# A minibinder against a VapC ribonuclease

The target is a PIN domain ribonuclease of the VapC toxin family, and the binder is a 77-residue miniprotein.

Target sequence: MRLFIDTTAFVALEDEDDKEHKAALDYREKIRQGKTPFRALYTSNYILDEVFTLLRLKLSHRATLAFEENIKRSKILRILRVTPEIENVAWNIFKKYSDKDFSFTDCTSFALMEQEAISTAFTFDKHFQQYGFQTVP

Starting binder sequence: DDDAELFRGFYNFLVYAYERGLIDKDTFNEGRRLYHSGDEDELEAFLRAILERADPDDEEIRDAFDDFLRARRRRRQ

Co-folded model of the target and the binder:
Amino acid sequence: MRLFIDTTAFVALEDEDDKEHKAALDYREKIRQGKTPFRALYTSNYILDEVFTLLRLKLSHRATLAFEENIKRSKILRILRVTPEIENVAWNIFKKYSDKDFSFTDCTSFALMEQEAISTAFTFDKHFQQYGFQTVP
Amino acid sequence: DDDAELFRGFYNFLVYAYERGLIDKDTFNEGRRLYHSGDEDELEAFLRAILERADPDDEEIRDAFDDFLRARRRRRQ
Repeated sequence: MRLFIDTTAFVALEDEDDKEHKAALDYREKIRQGKTPFRALYTSNYILDEVFTLLRLKLSHRATLAFEENIKRSKILRILRVTPEIENVAWNIFKKYSDKDFSFTDCTSFALMEQEAISTAFTFDKHFQQYGFQTVP
Repeated sequence: DDDAELFRGFYNFLVYAYERGLIDKDTFNEGRRLYHSGDEDELEAFLRAILERADPDDEEIRDAFDDFLRARRRRRQ
């Protein structure tokens, strides 16, 4: 099965002071050990933009460069591109859900997950469940 | 939220069917189109036709279909 990784999971993994740090590390280890159904990992260039911004602000320039290098080296993580077509779908989602606190980035993630047949997100953000996706851990 | 539960049952079913090879990508995309069109009767018939081809011992795909039906019934009440 396929797993989408959200901003909150990346930040929790990188920031030792994050409330969810231990839960994020434990779940990453389960993935590495083959103890989950997930065999293909996905994220997006919009998610990475958010992560780079947050790591620069919360941690350091050096920590952000190290994170990027690790993402670049990963052989199991695929970075999906938010195309103009995906932006248009995301905008329609954003307009439809006026009663939710979905960011535009959330809507791009939802659009990509539908396109790529991904039902589950690695996230600590409630918005993915509020749209109707499954979440881990 | 009844809308989130409807999507979850529908989408989990569709992903399970795709991952198990019961449907190809074109059929997967047709299911998504039907969901977003809003015709829930046509969508239910579409999912039932796929379920009839599934392994009868596959509890996950049946449970996802039952979740869809349950959410649909709640929205009609």

The site consists mainly of two stretches of the target, M113 to S119 and Q129 to Q134, each running from a helix into a loop. The binder's first helix lies across both, while its second helix meets target E114, Q115 and A117. At the binder's N-terminus, D1 forms a salt bridge with target K100.

Each round makes one replacement in the parent sequence, the best design up to that point. All structures and outcomes are computed, and none is confirmed by experiment.

## Round 1: A4P

Binder A4, in the first helix, grazes target Q129 to G132. With proline here, predicted affinity is much lower, and A4 stays. The variant has no reliable placement on the target. Proline lacks a backbone amide hydrogen and may distort the start of the helix.

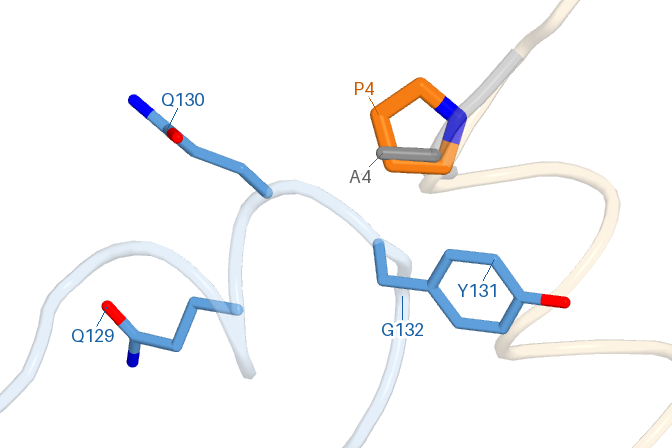
A4P beside target Q129 to G132, with the old side chain in gray, the new one in orange and target residues in blue. In every panel, a dashed line is a polar contact in that particular model; only those that persist from model to model count as bonds in the text.

## Round 2: V15F

Phenylalanine replaces binder V15, which rests against target A117 and S119 from the first helix. The modelled interface deteriorates sharply, so valine is kept. No dependable bound arrangement emerges, plausibly because the ring needs more room than this spot offers.

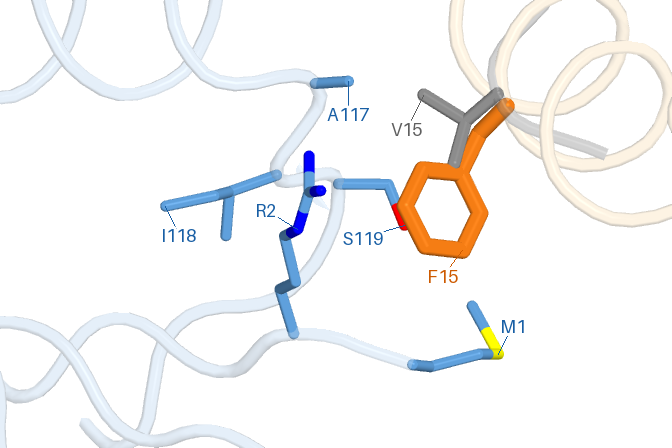
V15F, overlaid on the parent's pose, near target M1, R2 and A117 to S119.

## Round 3: Y18V

Binder Y18, a turn farther along, lies against target A117. Valine gives far lower predicted affinity and is discarded. It makes no lasting contact with the target. Binder Y11 gains packing with target A117, but binder N12 and V15 lose theirs with target Q134 and S119, respectively. The reach of the ring probably helps seat the helix.

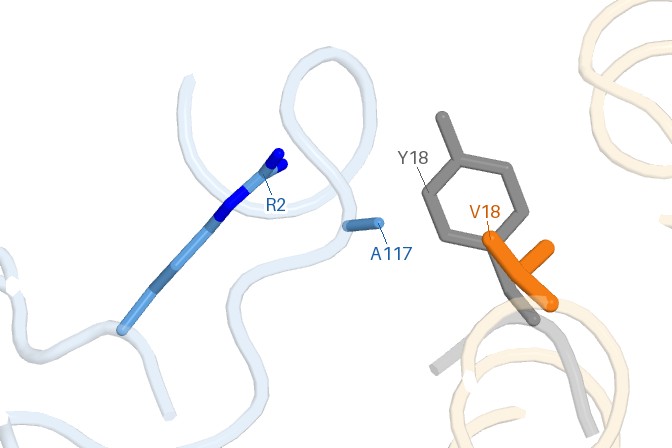
Y18V with target R2 and A117.

## Round 4: N12D

In the first helix, binder N12 both hydrogen-bonds to target Q134 and packs against it. Predicted affinity is lower with aspartate, and the parent sequence stands. D12 keeps the hydrogen bond without the packing, and binder V15 loses contact with target S119. Since the two side chains are similar in shape, the added charge is a likely cause.

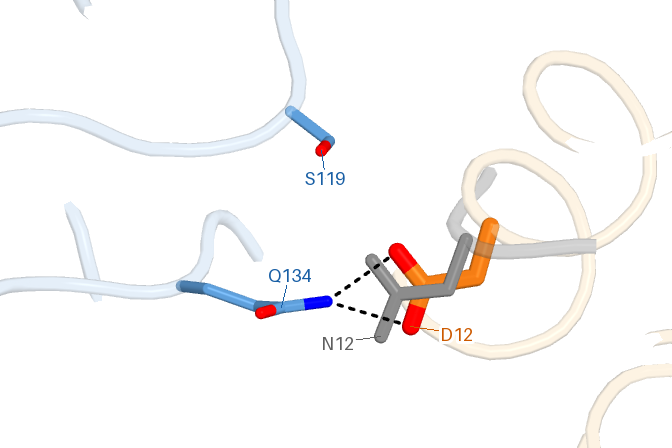
N12D alongside target S119 and Q134.

## Round 5: F7Y

Binder F7, in the first helix, nestles among target E114, Y131, G132 and F133. When it becomes tyrosine, the modelled interface deteriorates greatly, and F7 is retained. The variant's position on the target is uncertain. The added hydroxyl may find neither space nor a hydrogen-bond partner.

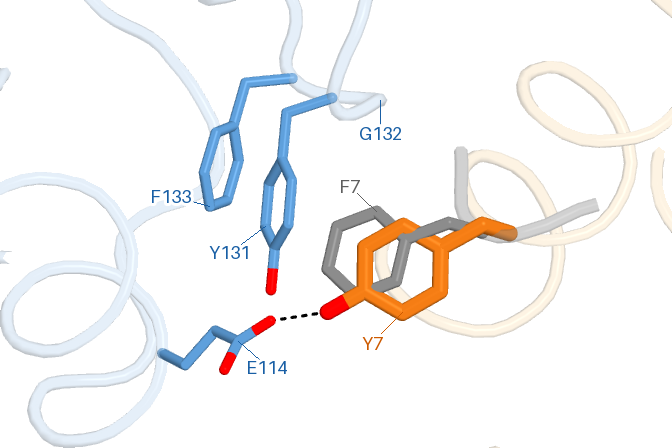
F7Y among target E114, Y131, G132 and F133.

## Round 6: F28L

Leucine takes the place of binder F28, which covers target A117 from the second helix. Predicted affinity is much lower, so the replacement is dropped. L28 only brushes target A117, suggesting that a hydrophobic side chain here also needs the right reach and shape.

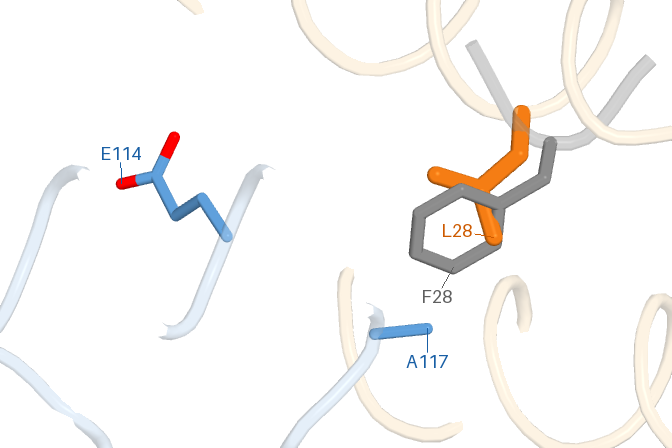
F28L next to target E114 and A117.

## Round 7: R32E

Binder R32, in the second helix, lies along target E114, forming a salt bridge with its side chain and a hydrogen bond to its backbone. With glutamate, the modelled interface deteriorates severely, and arginine stays. The complex has no well-defined arrangement, probably because an attraction has become a repulsion between carboxylates.

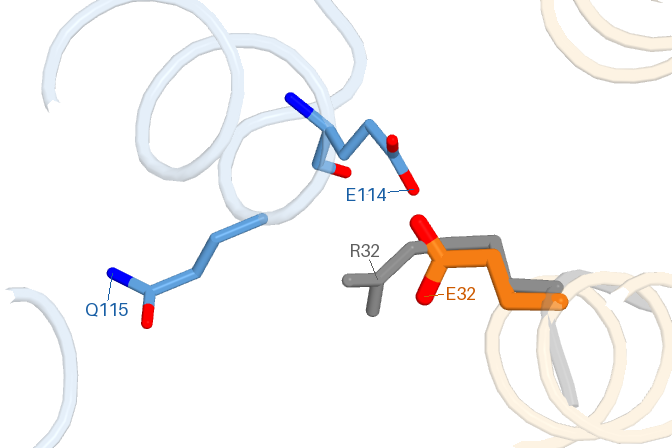
R32E, superimposed on the parent's pose, with target E114 and Q115.

## Round 8: R8Y

Binder R8, which leans on target G132 from the first helix, becomes tyrosine. Predicted affinity is about the same, and the parent sequence keeps R8. Y8 packs against target G132 and Q134, and binder Y16 gains a hydrogen bond to that glutamine. The ring seems an adequate substitute for arginine's long chain, although the added contacts bring no clear benefit.

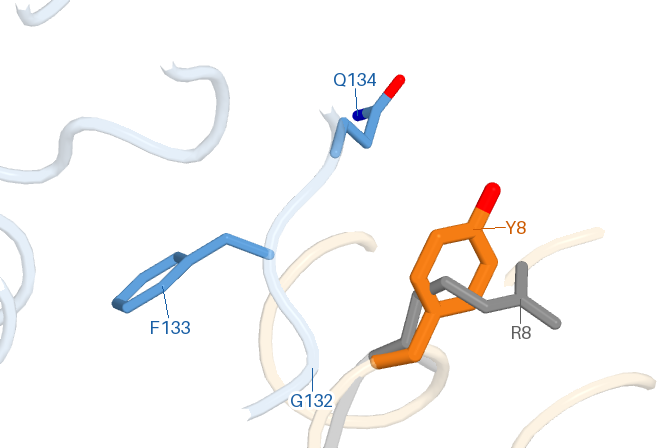
R8Y beside target G132, F133 and Q134.

## Round 9: R32K

Lysine replaces binder R32, the salt-bridge partner of target E114. The modelled interface is of essentially unchanged quality, and R32 remains. K32 holds the backbone hydrogen bond but loses the salt bridge and packing, while binder E19 gains contact with target M1. A positive charge near target E114 may matter more than the exact pairing geometry.

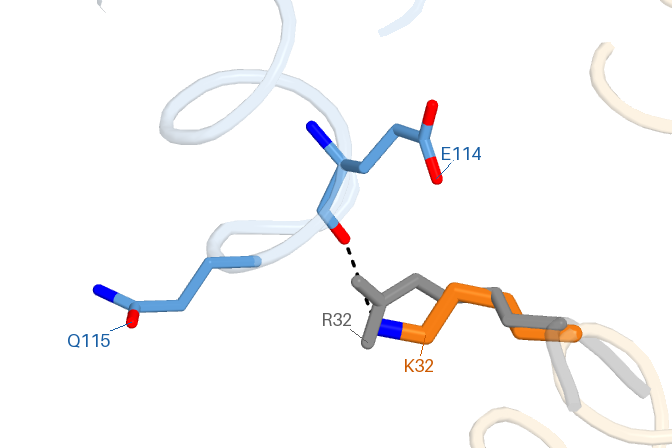
R32K with target E114 and Q115.

## Round 10: E19K

Binder E19, late in the first helix, has only glancing contact with target R2 and A117. Lysine makes predicted affinity far lower and is not adopted. The variant cannot be placed with confidence. Repulsion from target R2 is a plausible reason, since charges interact even without close packing.

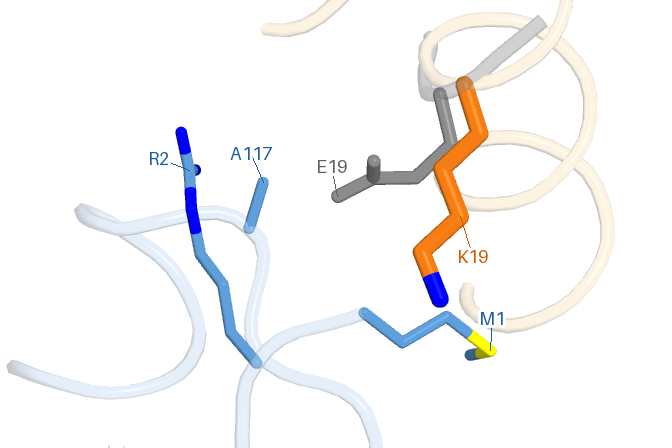
E19K, laid over the parent's pose, near target M1, R2 and A117.

## Round 11: A4V

Valine enlarges binder A4, which skims target Q129 to G132. The modelled interface deteriorates markedly, and alanine is kept. Yet V4 packs against target Q130, binder R8 gains a hydrogen bond to the backbone of target Q129, and binder E19 meets target M1. These gains do not explain the result, though valine's bulk or weaker helix preference may contribute.

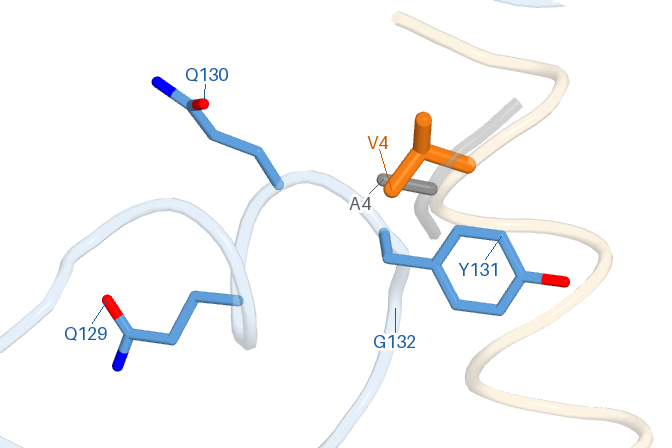
A4V facing target Q129 to G132.

## Round 12: N12E

Binder N12, the hydrogen-bonding and packing partner of target Q134, becomes glutamate. Predicted affinity is much lower, leaving the parent sequence as it is. E12 retains only the hydrogen bond. Binder V15 parts from target S119, and binder R32 loses its bond to the backbone of target E114. As with aspartate, negative charge seems unwelcome, and the extra length may add strain.

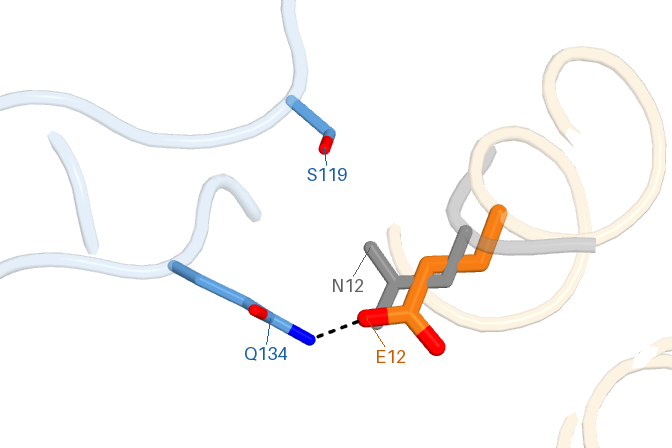
N12E near target S119 and Q134.

## Round 13: A4Y

Tyrosine replaces binder A4 at its light contact with target Q129 to G132. The modelled interface deteriorates steeply, so A4 remains. No convincing bound position is found. Alongside proline and valine, this suggests that the position suits a small, helix-favoring residue.

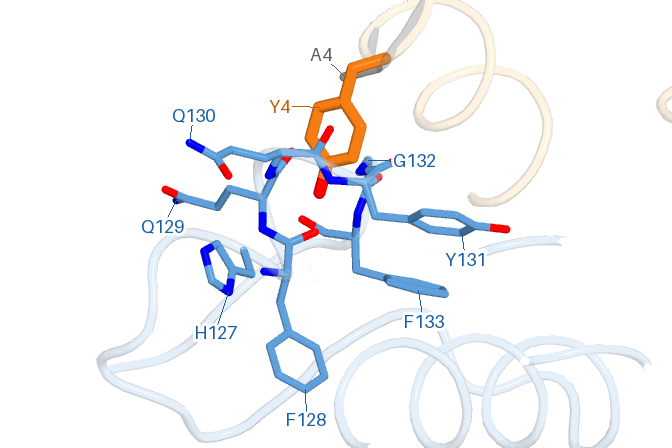
A4Y, overlaid on the parent's pose, with target H127 to F133.

## Round 14: F7L

Binder F7 exchanges its ring, set against target E114 and Y131 to F133, for a leucine side chain. Predicted affinity is far lower, and phenylalanine stays. The variant's binding mode is unresolved. Taken with tyrosine, the result points to a need for a flat, wholly nonpolar ring.

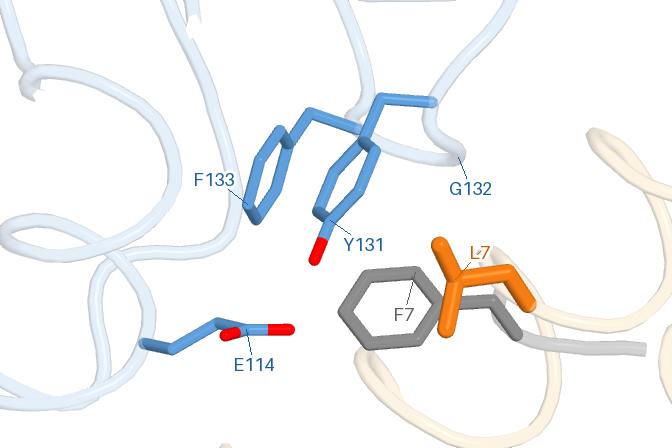
F7L among target E114, Y131, G132 and F133.

## Round 15: F28W

Binder F28, in contact with target A117, becomes tryptophan. The modelled interface deteriorates greatly, and the replacement is set aside. W28 still meets target A117 and adds a hydrogen bond to the backbone of target E114. Binder Y35 bonds to target Y97, and binder D3 pairs with target K100 while nearing the like-charged target D99.

On the first helix, however, Y11 loses its bond to the backbone of target E114, N12 its packing with target Q134, and V15 its packing with target A117. The larger ring may shift the binder at that helix's expense.

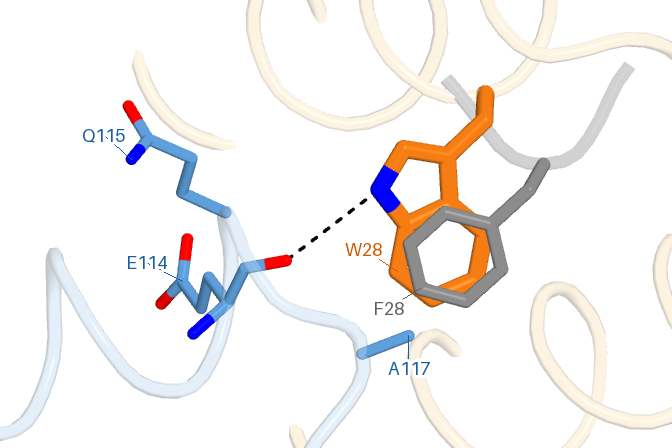
F28W beside target E114, Q115 and A117.

## Round 16: R8E

Glutamate replaces binder R8 where it rests on target G132. Predicted affinity is much lower, so arginine is retained. The variant finds no reliable seat on the target. Because neutral tyrosine is tolerated, gaining a negative charge is a likelier cause than losing a positive one.

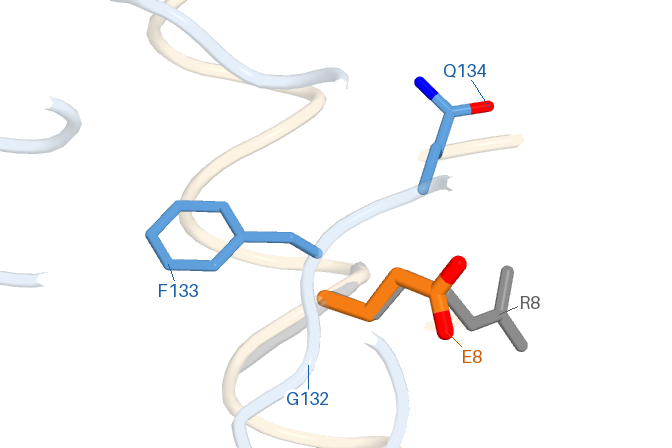
R8E, superimposed on the parent's pose, near target G132, F133 and Q134.

## Round 17: Y11W

Binder Y11, midway along the first helix, packs against target E114, I118, S119 and F133 and hydrogen-bonds to the backbone of target M113, E114 and I118. With tryptophan, predicted affinity is higher, and this variant becomes the parent sequence.

W11 keeps those packing partners and adds target A117. Its backbone bonding is reduced to target I118, and binder R32 loses its bond to the backbone of target E114. This part of the site appears to value nonpolar contact above the hydrogen bonds of a hydroxyl.

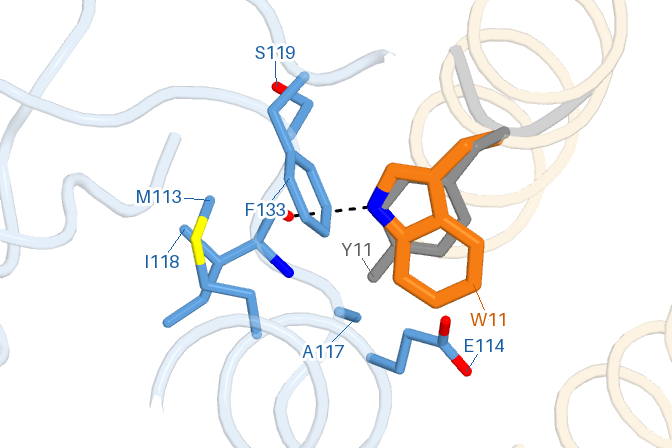
Y11W amid target M113, E114, A117 to S119 and F133.

## Round 18: A4P

Proline again replaces binder A4, which still grazes target Q129 to G132, now in the parent sequence carrying W11. The modelled interface deteriorates, and A4 is kept.

P4 makes the same faint contacts. Binder D1 loses its salt bridge with target K100, binder D2 settles against target Y97 and near the like-charged target D99, and binder W11 loses packing with target I118. Binder E19 gains contact with target M1. Proline probably redirects the acidic N-terminus into less favorable surroundings.

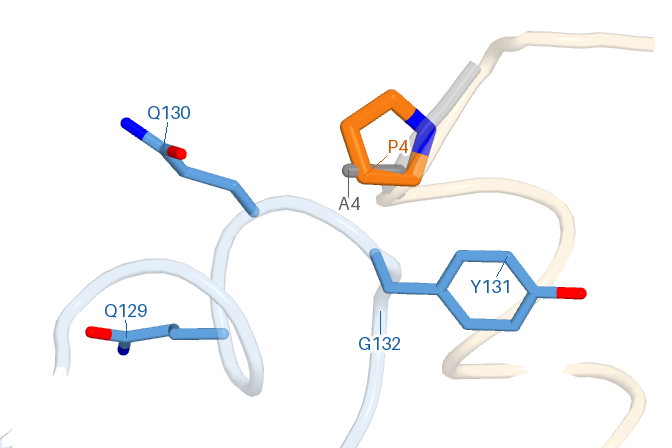
A4P next to target Q129, Q130, Y131 and G132.

## Round 19: W11F

Binder W11 touches target E114, A117, I118, S119 and F133 and bonds to the backbone of target I118. The modelled interface improves when phenylalanine replaces it, and F11 is carried forward.

F11 packs against target E114, S119 and F133 with no hydrogen bond, so the contacts alone do not explain the gain. One reading that fits all three aromatic residues is that a polar group buried here costs more in lost hydration than its hydrogen bonds return.

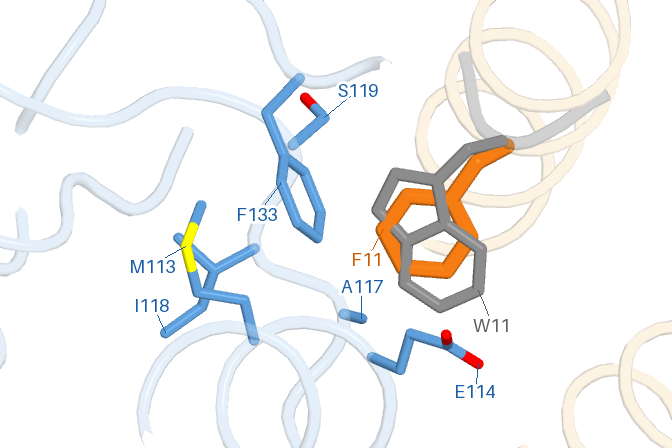
W11F amid target M113, E114, A117 to S119 and F133.

## The resulting design

The best design overall has the sequence: DDDAELFRGFFNFLVYAYERGLIDKDTFNEGRRLYHSGDEDELEAFLRAILERADPDDEEIRDAFDDFLRARRRRRQ

It differs from the start only by Y11F, reached by way of tryptophan. Its predicted affinity is much higher than that of the starting binder, and its interface is modelled with confidence. In this complex, binder R8 also reaches target Q134 and binder Y16 rests on target M1, while binder N12 and K25, the latter initially bonded to the backbone of target Q115, are no longer among the contacts.

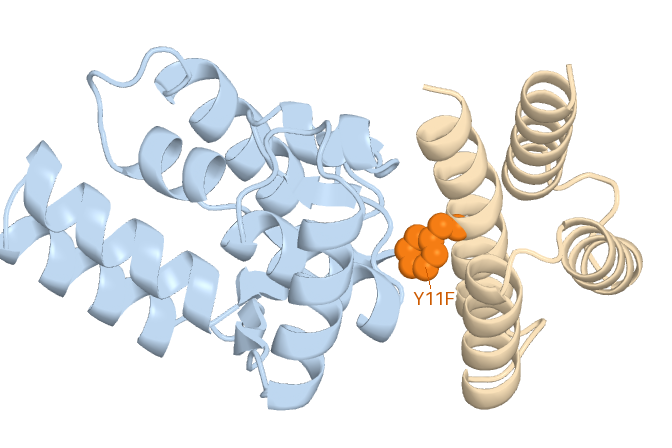
The whole final complex, with the target in pale blue, the binder in pale orange and the side chain changed by Y11F as orange spheres.

## What this target wants from a binder

The predictions favor a nonpolar core built on phenylalanines at binder positions 7 and 11, both against target E114 and F133. Position 7 accepts neither tyrosine nor leucine, and position 11 prefers phenylalanine to tryptophan, and tryptophan to tyrosine. Around target A117, size appears to matter closely: the favored binder residues are a compact valine at 15, a long aromatic side chain at 18, and phenylalanine over leucine or tryptophan at 28.

At the rim of this core, the predictions favor a positive residue at binder position 32, opposite target E114, and glutamate over lysine at position 19, near target R2. Binder D1 and H36 keep polar contacts with target K100 and E114, respectively, though neither is tested by replacement.

The changes predicted to do harm include acidic residues at binder positions 8, 12 and 32, and proline or bulkier side chains in place of A4. Added contacts are a poor guide on this surface, where the modelled interface can deteriorate while gaining hydrogen bonds and improve while giving them up.